Researcher: The target is an NAD(P)H-binding protein from Pseudomonadota, possibly a single domain of it, and the design is an 82-residue minibinder.

Target: MTQTAIALVLGASGGIGGERARQLRDAGWQVRALQRGLAATAEQRDGIDWHRGDAMQRHDVLQTTRGCTLIVHAVSPPGYRRWSALVLPMLDNSIAAARAEGTTLVLPGTVYNDGPDAYPSPDEDAPQTPTSRKGAIRVEMEQRLQAATAHDARVVI

Starting binder: HRTEEEREEMRRRIEAHAKRKVDEHEAELRASGLSEASQRFLISQMLSLALYFLENGEDEDDMEEFERQMRATAGLKDLFLQ

Co-folded model of the target and the binder:
Amino acid sequence: MTQTAIALVLGASGGIGGERARQLRDAGWQVRALQRGLAATAEQRDGIDWHRGDAMQRHDVLQTTRGCTLIVHAVSPPGYRRWSALVLPMLDNSIAAARAEGTTLVLPGTVYNDGPDAYPSPDEDAPQTPTSRKGAIRVEMEQRLQAATAHDARVVI
Amino acid sequence: HRTEEEREEMRRRIEAHAKRKVDEHEAELRASGLSEASQRFLISQMLSLALYFLENGEDEDDMEEFERQMRATAGLKDLFLQ
Repeated sequence: MTQTAIALVLGASGGIGGERARQLRDAGWQVRALQRGLAATAEQRDGIDWHRGDAMQRHDVLQTTRGCTLIVHAVSPPGYRRWSALVLPMLDNSIAAARAEGTTLVLPGTVYNDGPDAYPSPDEDAPQTPTSRKGAIRVEMEQRLQAATAHDARVVI
Repeated sequence: HRTEEEREEMRRRIEAHAKRKVDEHEAELRASGLSEASQRFLISQMLSLALYFLENGEDEDDMEEFERQMRATAGLKDLFLQ
């Protein structure tokens, strides 16, 4: 019964997704990732099993989720800022895959301003008003996050 | 219509709530017997949720949802305990 647990990390080419993938690898997980435009159908790189595929393609997500106990959905934010508004096509594909395989689905709660399918400048459509400087608590949380991930970067050297 | 004072008080409550919940759950994870690498994943996930909440939280409903997400994240430790 005790086999190496397998996780799929969507967005592993990105900053947050890459960090999560390396953390899971270092925690003893077998880590799968999707990458559009991968030359081979599959390739191991830095202890991560990369598969050619696109998180916007439901079939690709379903296929790479087979046998996983965890999906980390670390692609760009779904275009909504509130917790309850996280429904987007890529997220729908991850939900469908998780249901089909009985897989746990995790969203990292990202700081991205853009949706995953659109990488325009946020200032084009962002009606955001800067209100104040970062609060001390937010700065502390950012520093603690950096400290939690810095060890992984040095180990991977 | 909210005054500047009311907006700033809600912001302080959100910040204090985020810090308290992160500290509580992180302490539980550090006492859990999980490997350092497993703790780093879970703590990083909790901090990302807290940063999202700090940037996007506006009211008590958001505080309750943040609590739910933090409990769900803490529950992930069962996937790491073997």

What is the site like?

Modeller: Nothing here is measured: the structures and the outcomes are all computed. The target offers a largely hydrophobic surface, including Leu24, Trp29, Val72 and Val106, bordered by polar Arg20 and Gln23. The starting binder lays its second helix across it, supported by the third, while the first lies against the target's Ile137 and Met141.

Researcher: With that design as the parent, what does S48R+D62N do?

Modeller: Predicted affinity decreases sharply. In the parent, binder Ser48 in helix 2 hydrogen-bonds to target Arg20, and binder Asp62 in helix 3 forms a salt bridge with target Arg82. The candidate has no reliable pose. A bulky positive side chain beside Arg20 could clash and repel, while asparagine gives up the salt bridge, but the two effects cannot be separated.

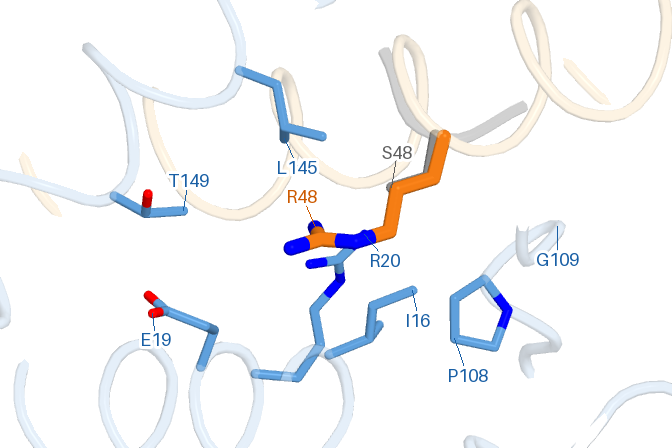
S48R near target Arg20, Pro108 and Gly109, with the old side chain gray, the new one orange and target residues blue. Each close-up shows one of several predicted models, with close polar atoms joined by dashes; the text goes by what most predictions agree on, which may be fewer bonds.

Researcher: And S38F+D62Q?

Modeller: This pair is expected to hurt badly. Binder Ser38, in helix 2, only grazes target Ala27, and phenylalanine may not fit there. Glutamine again removes the charge that pairs with target Arg82. The model finds no convincing placement, and either replacement could be responsible.

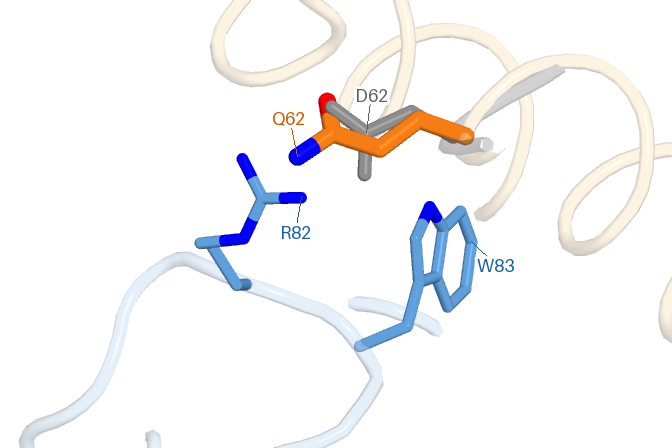
D62Q beside target Arg82 and Trp83.

Researcher: How does D59N+L81R fare?

Modeller: It is predicted to be advantageous and becomes the parent. Both are binder loop positions. Asp59 just brushes target Arg82, whereas Asn59 makes no lasting contact, and position 81 has none before or after. Together they make the binder less negative, but the contacts explain neither the gain nor which replacement supplies it.

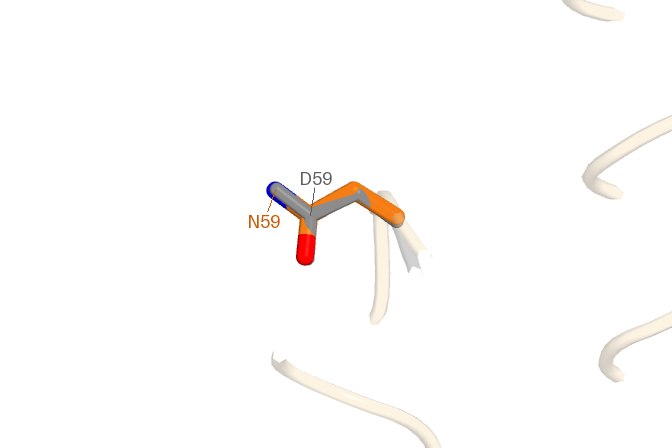
D59N, with no target residue close enough to draw.

Researcher: What about M63L?

Modeller: It is predicted to be tolerated, with essentially no change. Neither methionine nor leucine at this helix 3 position holds a contact with the target. Elsewhere, binder Leu49 gains packing on target Gly109, and binder Gln69 reaches target Thr110 and the Val111 backbone. These bring no clear benefit, so the parent keeps Met63.

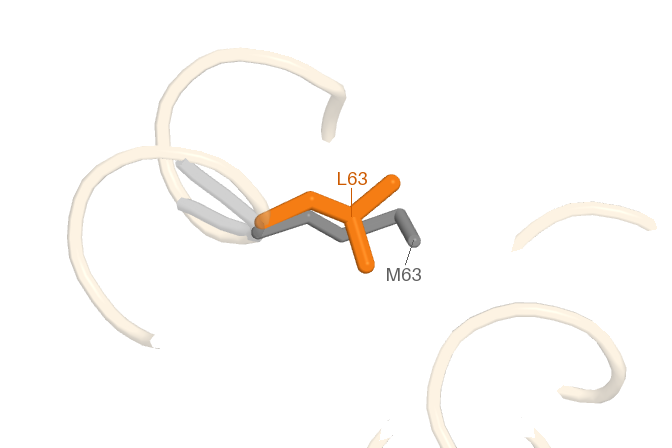
M63L, with no target residue near enough to show.

Researcher: What happens with S44I?

Modeller: The candidate is much less likely to bind, by the model. Binder Ser44 in helix 2 makes a backbone hydrogen bond to target Arg20 and also bonds to Gln23. Isoleucine instead packs against target Leu145, Ala148 and Thr149 in a shifted pose, and binder Ser48 loses its bond to Arg20. The new hydrophobic contacts apparently cannot replace what a small polar residue provides.

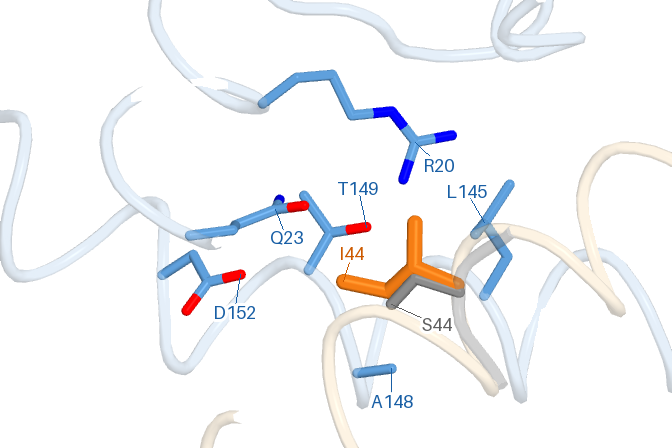
S44I among target Arg20, Gln23, Leu145, Ala148 and Thr149.

Researcher: And L79D, in helix 3?

Modeller: Predicted affinity decreases steeply. Binder Leu79 rests on target Trp29 and Thr104, and with aspartate no dependable pose emerges. A carboxylate probably pays heavily to shed water against a surface that offers no compensating charge.

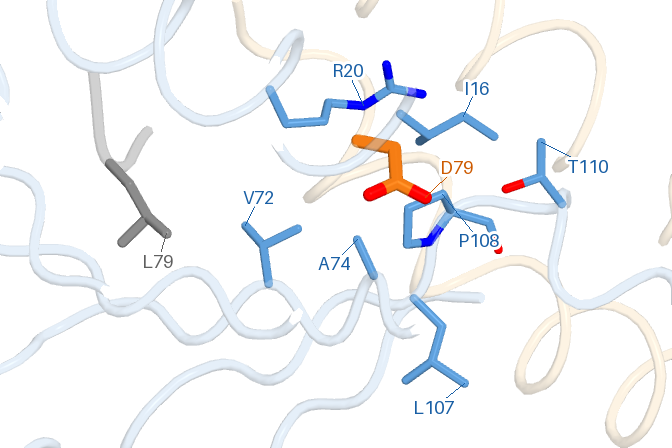
L79D, shown with target Arg20, Val72, Leu107 and Pro108.

Researcher: What does A37K do?

Modeller: It is expected to hurt. Binder Ala37 in helix 2 sits against target Asp26 and Ala27. Lysine might seem a partner for that aspartate, but it ends up skimming target Ala153 and Arg154. The pose shifts, taking binder Phe41 away from target Arg20, Gln23 and Leu24. That suggests a close approach with little room for a long side chain.

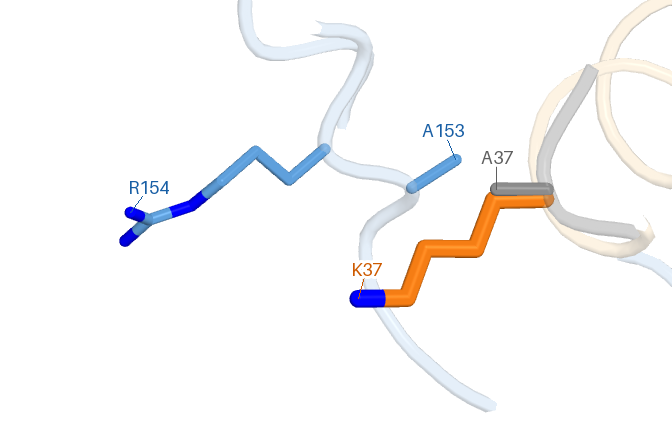
A37K near target Ala153 and Arg154.

Researcher: How about F41W+L76N?

Modeller: The combination is predicted to be severely damaging. In the parent, binder Phe41 in helix 2 nestles among target Arg20, Gln23, Leu24 and Val72, while binder Leu76 in helix 3 covers target Val106. The candidate cannot be placed with confidence. Tryptophan may be too large and asparagine too polar, though this pair isolates neither.

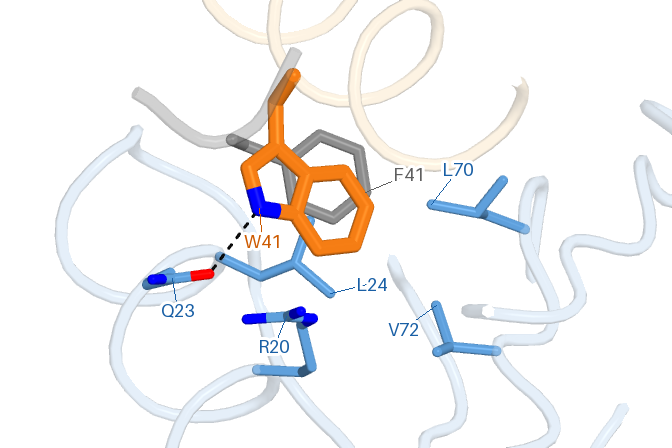
F41W with target Arg20, Gln23, Leu24, Leu70 and Val72.

Researcher: And L76P alone?

Modeller: Predicted affinity decreases greatly. Leucine's packing on target Val106 disappears, and the proline only grazes target Ala153 in a different pose. Proline also lacks the backbone NH that a helix uses, so it may distort helix 3. Like asparagine, it removes a sizeable hydrophobic side chain, which may be their shared problem.

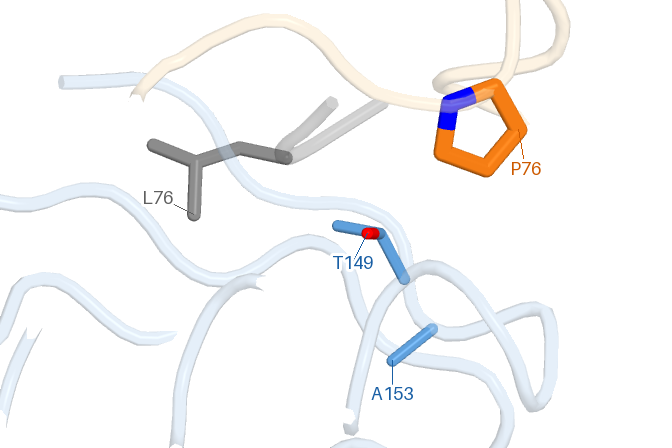
L76P near target Thr149 and Ala153.

Researcher: What about F41S?

Modeller: By the model, this candidate is less likely to bind. Serine gives up the ring's packing around target Leu24 and touches target Leu107 instead. As the pose shifts, binder Ala37 leaves target Asp26 and Ala27, and binder Ser44 loses its backbone bond to target Arg20. The phenyl ring seems to hold this stretch of helix in register.

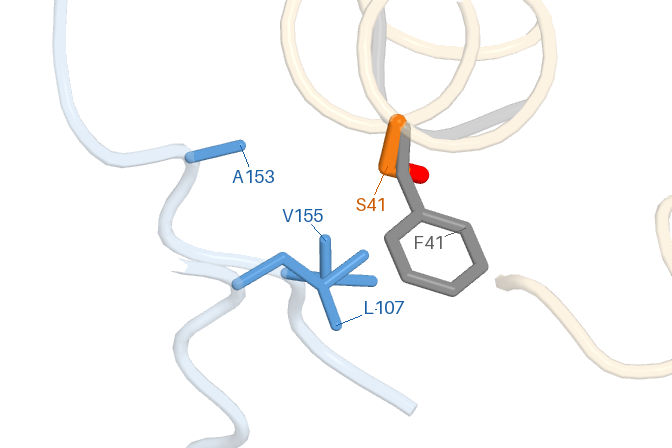
F41S with target Leu107, Ala153 and Val155.

Researcher: How does K19R fare?

Modeller: Predicted affinity increases substantially, and this becomes the parent. Binder Lys19, in helix 1, forms a salt bridge with target Glu140 in the starting design, but has no persistent contact in the parent it is compared with here. Nor does the arginine. The pose shifts, however, and binder Gln45, Leu49 and Leu51 gain packing on target Arg20, Ile157 and Thr110, respectively. Better seating of helix 2 may account for the gain, though the contacts do not reveal how arginine brings it about.

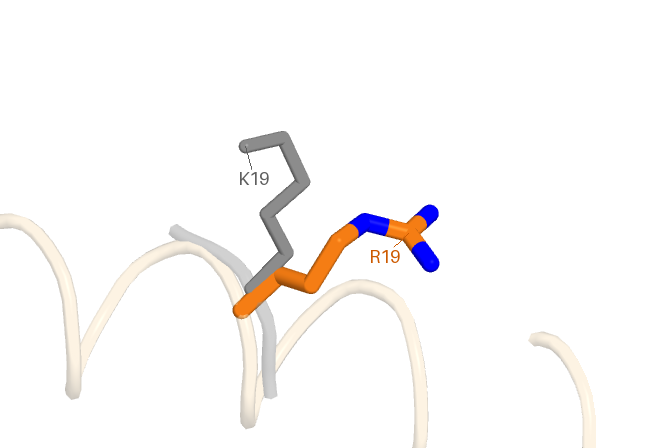
K19R, with no target residue within drawing range.

Researcher: What does S44P+L49I do to this parent?

Modeller: It is expected to hurt a great deal. Binder Ser44 bonds to target Arg20 and Gln23, and binder Leu49 lies against target Ile157. With the replacements, no trustworthy pose remains. Proline removes the hydroxyl, as isoleucine does at 44, and may kink helix 2. The branching of Ile49 could also disturb packing, so their shares are unknown.

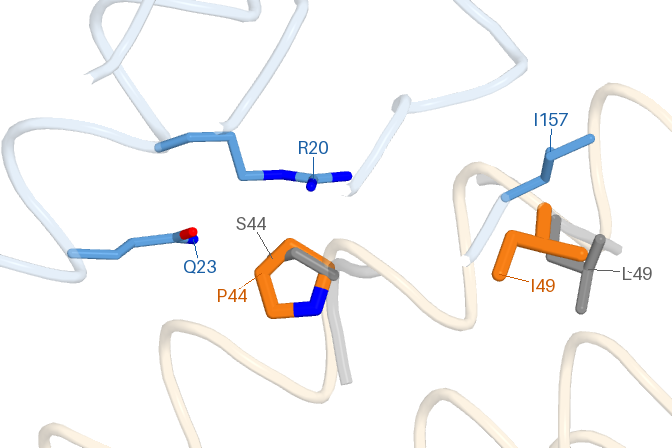
S44P+L49I with target Arg20, Gln23 and Ile157.

Researcher: And F41Y+N56F?

Modeller: The model makes binding far less likely. Binder Phe41, which now also reaches target Leu70, gives way to a tyrosine resting on target Leu107 in another pose. Binder Asn56, at the end of helix 2, lightly touches target Asn113, Lys134 and Arg138, while Phe56 keeps no stable contact. Tyrosine's hydroxyl may suit the hydrophobic recess poorly, but N56F could contribute too.

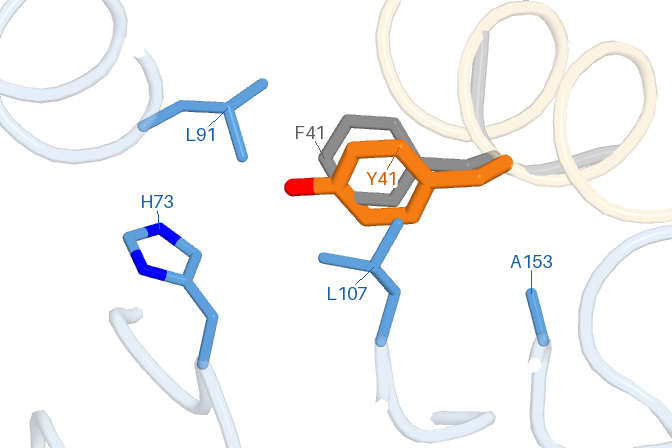
F41Y with target His73, Leu91, Leu107 and Ala153.

Researcher: What about A37D+F80L?

Modeller: That is predicted to be damaging. The binder adopts a different pose, with Asp37 leaving target Asp26 and Ala27 for Ala153 and Arg154, and bonding to the latter's backbone. Binder Phe80, in the terminal loop, covers target Leu24, Ala27 and Trp29, whereas Leu80 meets Ile95. Both charges tried at 37 accompany displacement, consistent with limited room, though losing the aromatic ring at 80 may matter as well.

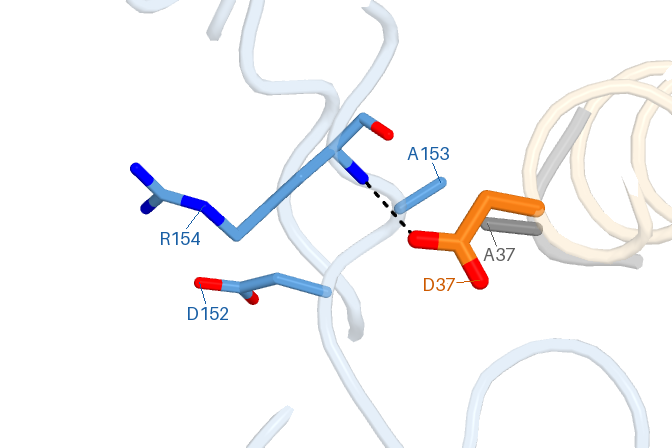
A37D near target Asp152, Ala153 and Arg154.

Researcher: How does Y52L+N56D turn out?

Modeller: Predicted affinity decreases markedly. Binder Tyr52 in helix 2 lies on target Gly109 and hydrogen-bonds to Glu142. Leucine keeps Gly109 and adds target Trp83, but cannot make that bond. Binder Asp56 trades asparagine's light contacts for a bond to the Trp83 backbone. In the shifted pose, binder Arg19 gains a salt bridge with target Glu140, while binder Leu49 and Leu51 lose their packing on target Ile157 and Thr110. The seating of helix 2 seems to matter more than that bridge, though neither replacement is isolated.

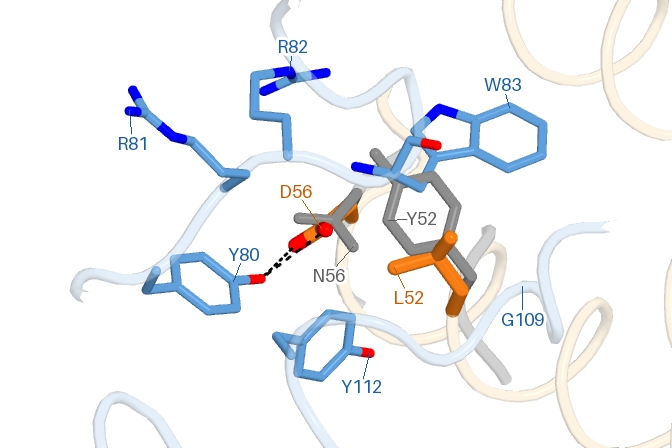
Y52L+N56D with target Arg81, Arg82, Trp83 and Gly109.

Researcher: And S38W?

Modeller: It is predicted to be highly damaging. Serine scarcely meets target Ala27, while tryptophan packs on target Ile95, Leu107 and Val155 in a different pose. Together with the candidate containing S38F, this suggests that a lightly contacting position can still lack room for an aromatic ring.

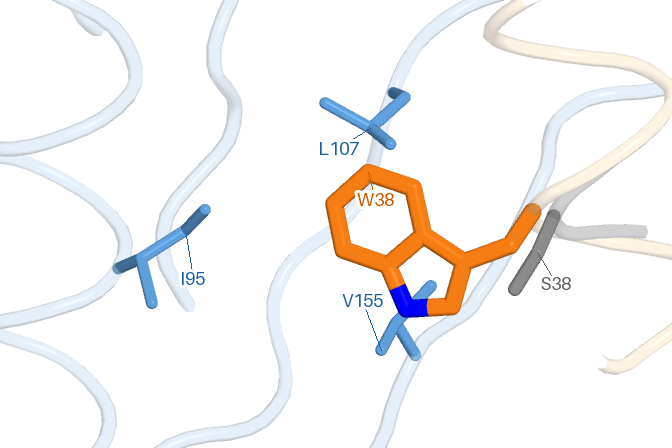
S38W with target Ile95, Leu107 and Val155.

Researcher: Which design comes out best overall?

Modeller: The one carrying K19R+D59N+L81R. It is predicted to bind far better than the start, with a confidently modelled interface, although none of these replacements holds a steady contact with the target.

Final binder: HRTEEEREEMRRRIEAHARRKVDEHEAELRASGLSEASQRFLISQMLSLALYFLENGENEDDMEEFERQMRATAGLKDLFRQ

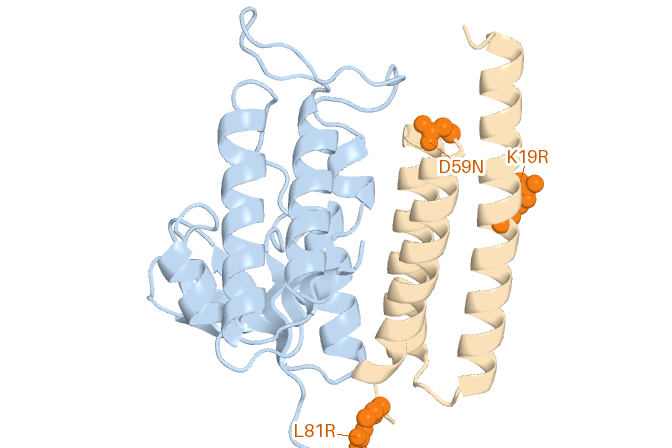
The whole final complex, with the target pale blue, the binder pale orange and side chains that differ from the start as orange spheres.

Researcher: So what does this target want from a binder?

Modeller: The predictions favor a closely seated helix 2. On the binder, that means phenylalanine at 41 against target Leu24, Leu70 and Val72, small residues at 37 and 38, and a small polar residue at 44 by target Arg20 and Gln23. Hydrophobic Leu76 and Leu79 should cover target Val106 and Trp29.

With less certainty, they favor keeping binder Ser48 by target Arg20, Leu49 on Ile157, Tyr52 bonded to Glu142 and Phe80 on Trp29, since these are replaced only in pairs. Binder Gln45 bonds to target Arg20 and the Leu107 and Ile157 backbones, but is never varied.

They disfavor bulk at 37, 38 and 44, charge at 79, proline within the contacting helices, and trading the established pose for new contacts elsewhere. The predicted gains come from outside the contact surface, with Arg19 and the Asn59 and Arg81 pair, while the central side chains stay intact.